Biochemist: The target is a bacterial dinitrogenase iron-molybdenum cofactor biosynthesis domain-containing protein, with this sequence: MKVAIPIFLDRISPRLDCARKLLVLEIEKNRLVEKRELDISHWPSDEKIIQLRRMGIGQLICGGIRLEDRSGLSRFGIQVASSLYGEVDTIIKEYLSGKLNVPCCRVRKRKGRRRGCI

The starting minibinder is: GLPYITVLNDTAIDSNGNEHIVQILIRRISSSRYEYKVYKDGKLIARGTASSKEEAYYYAFAEIIKKVGTEFKSIDPFEEFIKQ

Modelled complex:
């Protein structure tokens, strides 16, 4: 499965639509098989989710996200894990070890409501 | 230093679905120092410094992610800010 992380230097980018670099992870059976960095500064901000679909991304790990982008990714069947911040290597390590508790695109939820991912 | 400029003025949506006006203000205070302020509904919630415009924006926006919410209504003006 391909996992995308918008990045800024060694940290997760604050939002998908402002990101200039994208880290793409190929993960098989909870192992990192390949990690590559892409320059995405030439992607139009409002078309970045279309590019993620074209690349076959299965999951996006991000900080913040525009509502329209979240809706579009959901329609494409791309899972979104939001509310992340800090060093990307730490986030990857936690993701691979199962310690990153970001099931179905939620880090916070109020009682009785879900911010689901599809 | 130079006066603050507003580099983000957006609506953030928290985990309960409530909307908040969020703002990031940044100024250059020396050749390699920037100062940022972050507001939630007109109230200052964070401030700090950074060595570049990009880092100042990242640190400021991270405070919004930590303290306010992770869903937003507007396109991020980051690229326009960086060109200034």
């Amino acid at each position: 499965m391909k996992v995308a992380i918008p990045i800024f230097l060694d940290r997760i980018s604050p939002r998908l639509d402002c990101a200039r670099k994208l880290l793409v992870l190929e993960i098989e059976k909870n192992r990192l098989v390949e990690k590559r960095e892409l320059d995405i500064s030439h992607w139009p901000s409002d078309e970045k989710i279309i590019q993620l679909r074209r690349m076959g991304i299965g999951q996006l790990i991000c900080g913040g996200i525009r509502l329209e982008d979240r809706s579009g990714l959901s329609r494409f069947g791309i899972q979104v894990a939001s509310s992340l911040y800090g060093e990307v290597d730490t986030i990857i390590k936690e993701y691979l070890s199962g310690k990153l508790n970001v099931p179905c695109c939620r880090v916070r939820k109020r009682k009785g409501r879900r911010r689901g991912c599809i | 230093g130079l006066p603050y400029i507003t580099v983000l003025n957006d609506t953030a949506i928290d985990s309960n679905g409530n909307e908040h006006i969020v703002q990031i203000l940044i100024r250059r205070i020396s050749s390699s120092r920037y100062e940022y302020k972050v507001y939630k509904d007109g109230k200052l919630i964070a401030r700090g410094t950074a060595s570049s415009k990009e880092e100042a924006y990242y640190y400021a926006f991270a405070e919004i992610i930590k303290k306010v919410g992770t869903e937003f209504k507007s396109i991020d003006p980051f690229e326009e800010f960086i060109k200034q």

Structural biologist: All structures and outcomes here are computed predictions, not experimental measurements.

Biochemist: The first step is I13V. Does this variant bind more tightly than the starting design?

Structural biologist: No, it is predicted to bind about as tightly. In the binder's first strand, I13 rests against target L67. The shorter valine hardly reaches it, but binder K73 gains contact there, perhaps compensating. The start remains the running best.

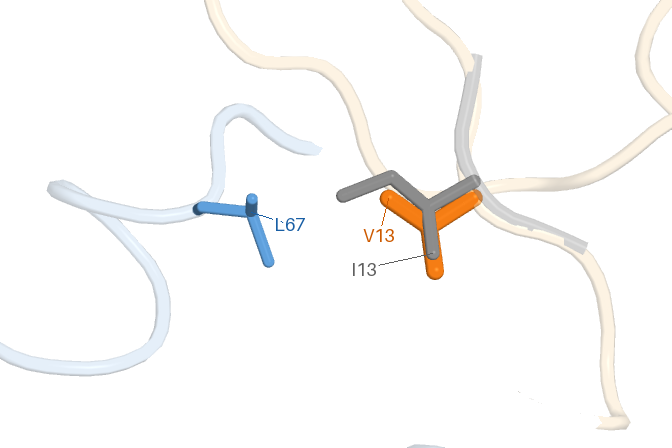
I13V beside target L67, with the old side chain gray, the new one orange and target residues blue. In every panel, a dashed line is a polar contact in that particular model; some don't hold up in repeat predictions, and the text doesn't count them.

Biochemist: Consider E71L+I75M+I82E. Does it raise, lower or preserve binding?

Structural biologist: It lowers predicted binding. Leucine at strand position 71 still touches target L67 and R70 but cannot form the salt bridge to R70. M75 leaves target R66 and takes over binder S74's backbone hydrogen bond to target R15, which also loses its salt bridge with binder D76. Pairing E82 with target R20 apparently cannot offset this.

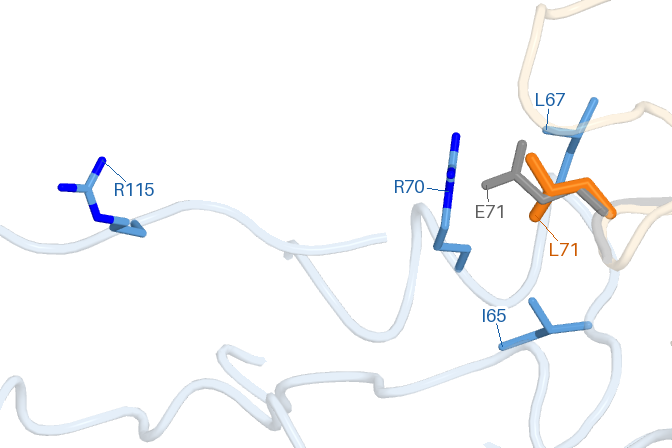
E71L with target I65, L67 and R70.

Biochemist: How would you rate N16Q+E71M+D76Y?

Structural biologist: Most likely harmful, by prediction. The binder gives up the salt bridges from E71 to target R70 and from D76 to target R15, which tyrosine only grazes. Position 16 has little contact either way, so I suspect the lost charges.

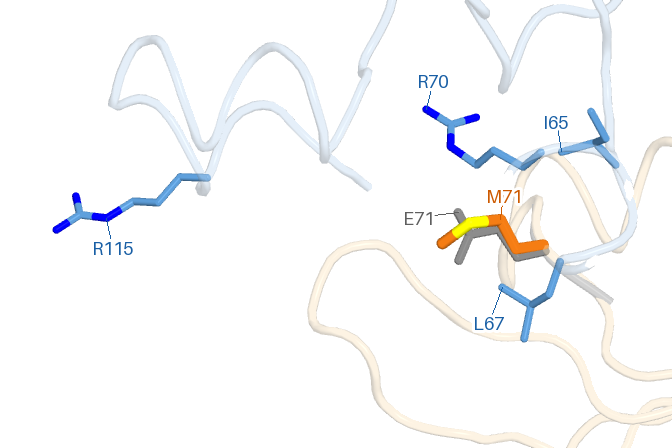
E71M with target I65, L67 and R70.

Biochemist: Can Y58E+S74W be regarded as beneficial?

Structural biologist: No, it is predicted to be severely detrimental. Y58, in the binder's first helix, lies against target F8, R11 and P14, while loop residue S74 hydrogen-bonds through its backbone to target R15. Glutamate may suit that largely nonpolar patch poorly, but the variant cannot be placed reliably, so the cause is uncertain.

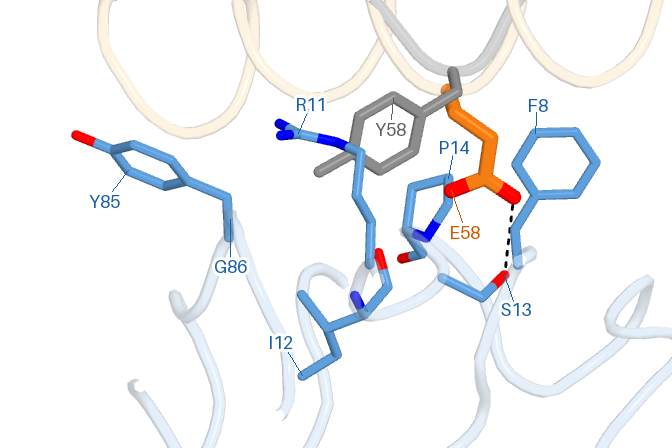
Y58E with target F8, R11 and P14.

Biochemist: Does I75P+E79W bind more tightly than the running best?

Structural biologist: Yes, more tightly in the prediction, so it becomes the running best. In the binder's second helix, E79 only brushes target R20, whereas tryptophan covers target C18, R20 and S41 and hydrogen-bonds to the backbone of D17. P75 keeps the contact with target R66 and may stiffen its loop. Either replacement could contribute.

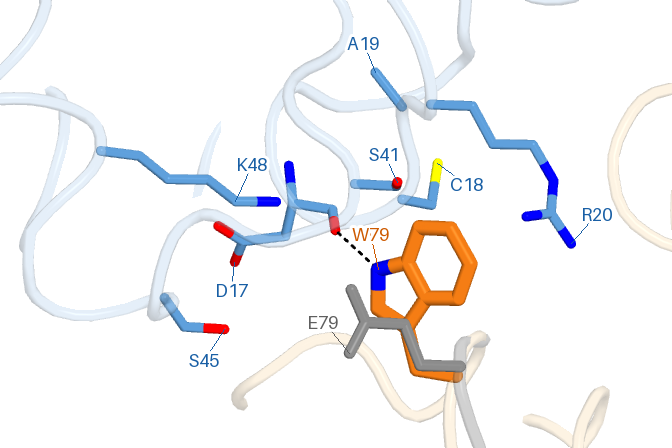
E79W with target D17, C18, R20 and S41.

Biochemist: What does E71H+F72M+K73E do to binding?

Structural biologist: It lowers predicted binding sharply, leaving no dependable bound arrangement. Beforehand, binder E71 pairs with target R70 and R108, and F72 sits against target R15 and G64, with backbone hydrogen bonds to target I65 and L67. Binder K73 is peripheral. Disturbing this strand pairing is a plausible cause.

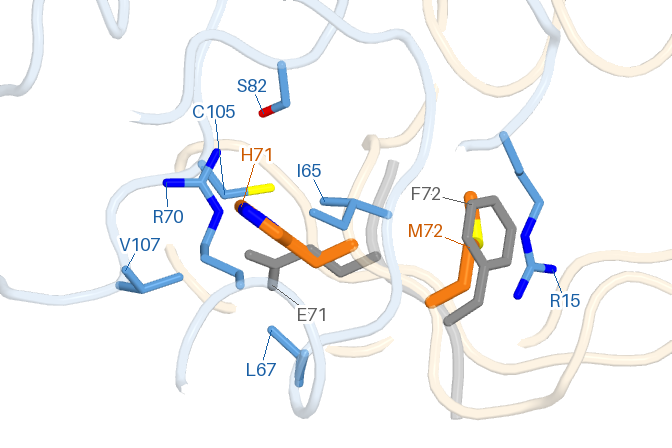
E71H+F72M with target R15, I65, L67 and R70.

Biochemist: How does E71V+F72E rate?

Structural biologist: Most likely very harmful, and again the modelled placement is unreliable. The same binder strand loses both the acid facing target R70 and the ring lying against target R15. An acid at 72 seems no substitute.

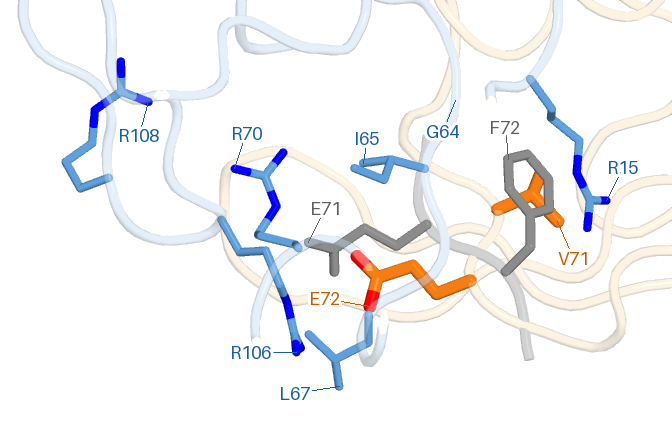
E71V+F72E with target R15, G64, L67 and R70.

Biochemist: Is E54V+E71R beneficial?

Structural biologist: No, it is strongly detrimental to predicted binding. V54 still touches target F8, and R71 target L67 and R70, but the salt bridges to target R20, R70 and R108 vanish. Binder E55 and Y58 also leave target F8. This arginine-rich surface probably prefers the acids.

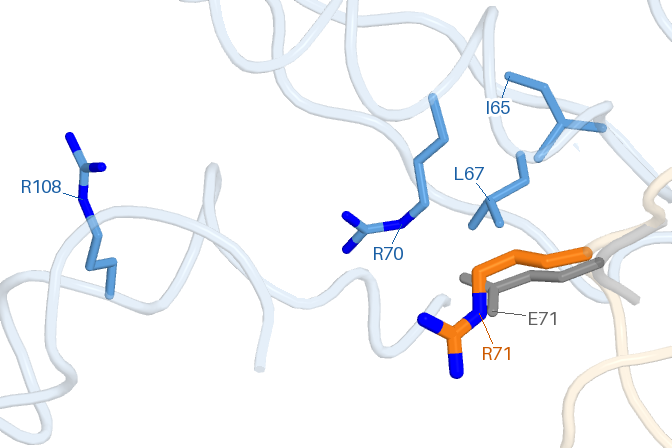
E71R with target L67, R70 and R108.

Biochemist: Does S74K tighten binding?

Structural biologist: No, predicted binding weakens. Lysine keeps the backbone hydrogen bond to target R15, but elsewhere binder Y57 loses target C18 and binder W79 loses target S41. The local contact doesn't explain the result.

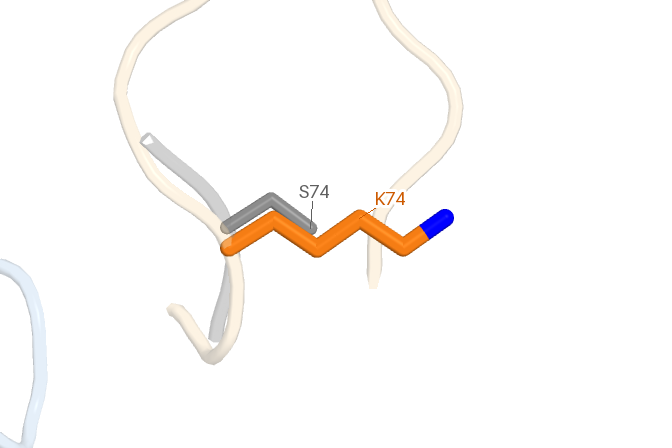
S74K, with no target residue close enough to draw.

Biochemist: Consider F61Y+E71Y. Does binding rise, fall or hold?

Structural biologist: It falls in the prediction. Y61 stays against target P14 and R15 and adds a hydrogen bond to R15. Y71 gains contact with target I65 and hydrogen-bonds to target R70, but its salt bridges go, as does binder E54's to target R20. The new bonds seem a poor trade for charge pairs.

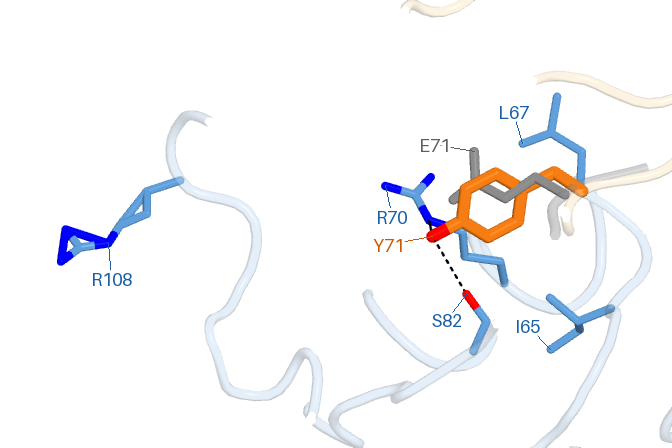
E71Y with target I65, L67, R70 and R108.

Biochemist: How would you rate K73E+P75E?

Structural biologist: Most likely harmful to predicted binding. Position 73 still only skims target R66 and L67, and E75 actually gains a salt bridge to R66. However, binder E55 and Y57 lose target F8 and C18, respectively. Losing proline's rigidity, or crowding acids near target D17, may outweigh the gain.

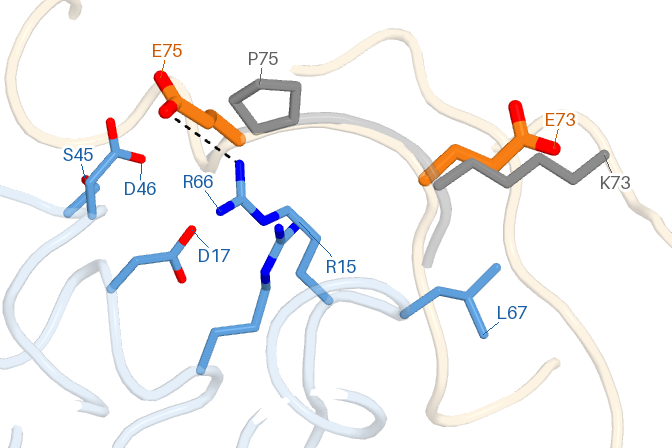
K73E+P75E with target D17, R66 and L67.

Biochemist: Can N16K+T70S+S74K be considered beneficial?

Structural biologist: Yes, it is predicted to help, and all three enter the running best. Like threonine, S70 pairs its backbone with target I65, but it adds hydrogen bonds to target S82 and S83. Binder K73 gains a backbone hydrogen bond to target R66, while binder D10 loses its salt bridge to target R15. K16 makes no lasting contact and S74K alone is unfavorable, which points toward T70S, though this step doesn't isolate it.

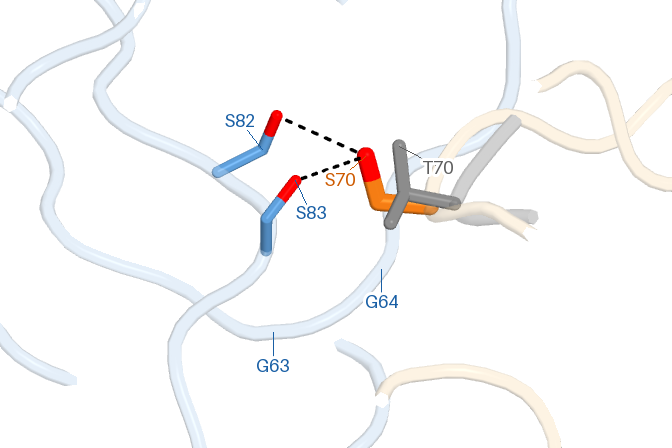
T70S with target G63, G64, S82 and S83.

Biochemist: Does I65T+F78Y bind more tightly than the running best?

Structural biologist: No, far less tightly, as modelled. Binder I65 touches target G63 and S83, whereas threonine keeps only G63. Y78 stays against target C18, but binder W79 loses target S41. Both replacements add hydroxyls where nonpolar side chains may fit better.

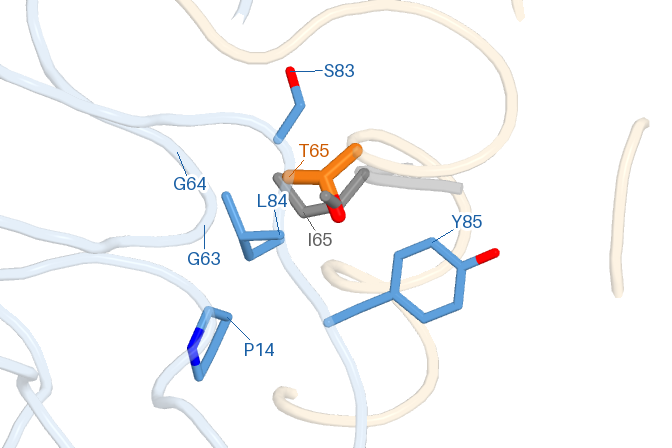
Binder I65T with target P14, G63 and S83.

Biochemist: Does D76K raise, lower or preserve binding?

Structural biologist: It lowers predicted binding greatly. The loop aspartate nestles against target R15 and D17 and hydrogen-bonds to the backbone of target C18, while lysine scarcely makes contact. Target D17 might seem to invite a positive charge, but the short acid's fit beside R15 apparently matters more.

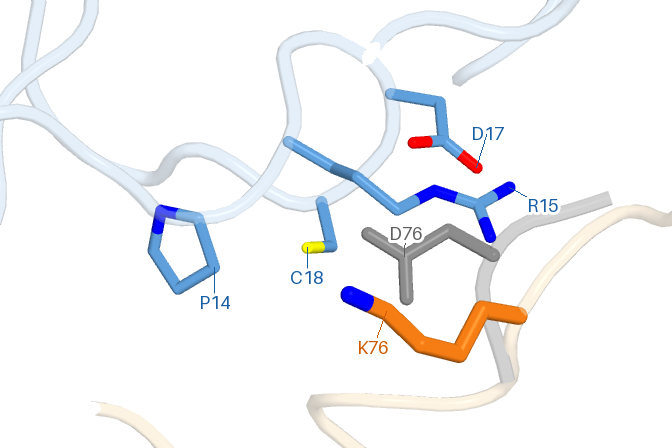
D76K with target R15, D17 and C18.

Biochemist: How does F61A rate?

Structural biologist: Most likely beneficial, by prediction, and it joins the running best. Alanine in the first helix keeps contact with target P14 and gives up target R15. No new contact explains the gain, though removing the ring may relieve crowding.

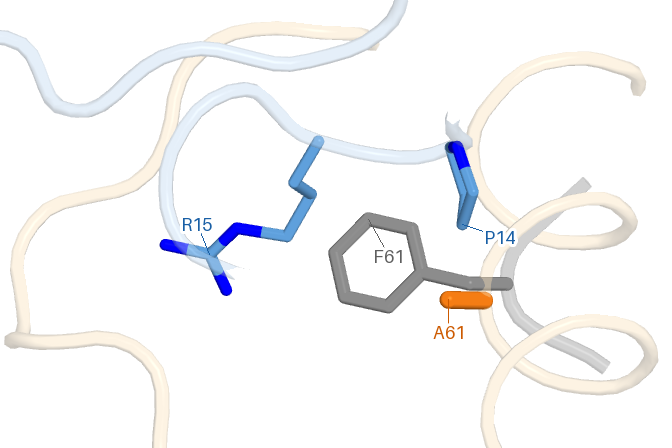
F61A with target P14 and R15.

Biochemist: Is F72M+D76E beneficial for engaging the target?

Structural biologist: No, it is predicted to be highly detrimental. M72 retains the backbone pairing but loses target G64. E76 keeps the salt bridge to target R15, yet the binder's first helix loses contacts with target C18 and R20. Shape seems to matter even when charge and nonpolar character are conserved.

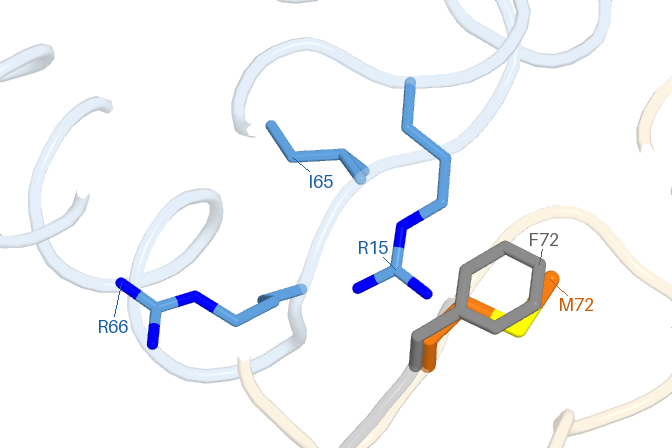
F72M with target R15, I65 and R66, the old binder overlaid on the new pose.

Biochemist: Does E54K+K74N+F78A bind more tightly?

Structural biologist: No, predicted binding is far weaker. K54 puts a positive charge beside target R20 in place of a salt bridge. A78 hardly reaches target C18, which binder Y57 and W79 also lose, while N74 keeps the backbone bond to target R15. Repulsion and lost aromatic cover could both contribute.

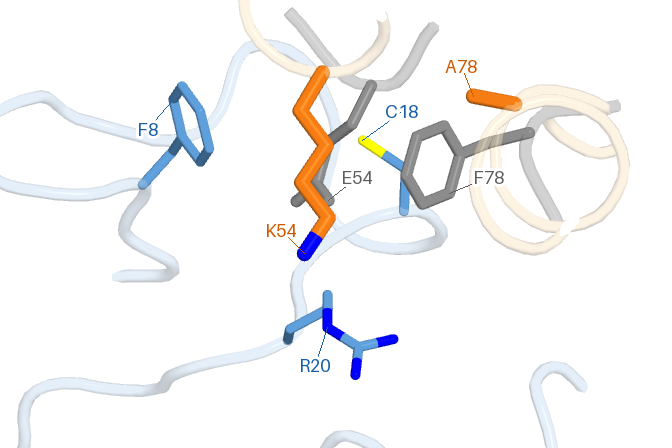
E54K+F78A with target F8, C18 and R20.

Biochemist: Which design is best overall?

Structural biologist: The one carrying N16K+F61A+T70S+S74K+I75P+E79W, which is predicted to bind far better than the start, with a confidently modelled interface: GLPYITVLNDTAIDSKGNEHIVQILIRRISSSRYEYKVYKDGKLIARGTASSKEEAYYYAAAEIIKKVGSEFKKPDPFWEFIKQ

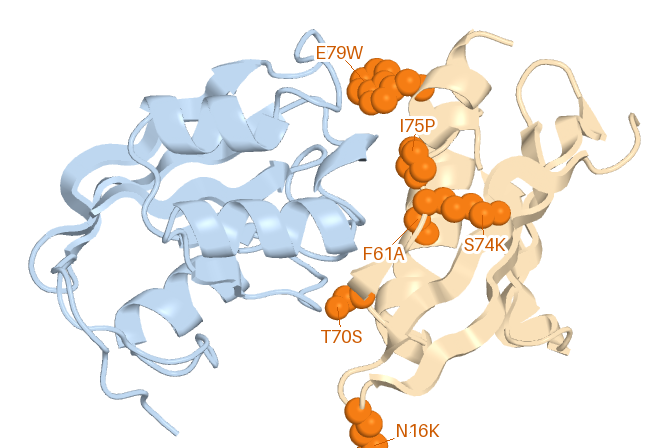
The final complex, with the target pale blue, the binder pale orange and side chains that differ from the start as orange spheres.

Biochemist: What does this target want from a binder?

Structural biologist: The predictions favor a binder strand at 70 to 72 that pairs with the backbone of target I65 and L67, with serine at 70 facing target S82 and S83, and phenylalanine at 72 against target R15 and G64. They favor binder acids E54, E71 and D76 opposite target R20, R70 and R15, respectively, and binder aromatics Y57, Y58, F78 and W79 around target C18. Near target P14, small A61 and nonpolar I65 suit the binder, as does P75 beside target R66.

They disfavor removing or reversing those acids, replacing the aromatics at 58, 72 or 78, and making binder position 65 polar. The evidence is most direct at 61 and 76, since the other preferences rest on contacts and combined replacements.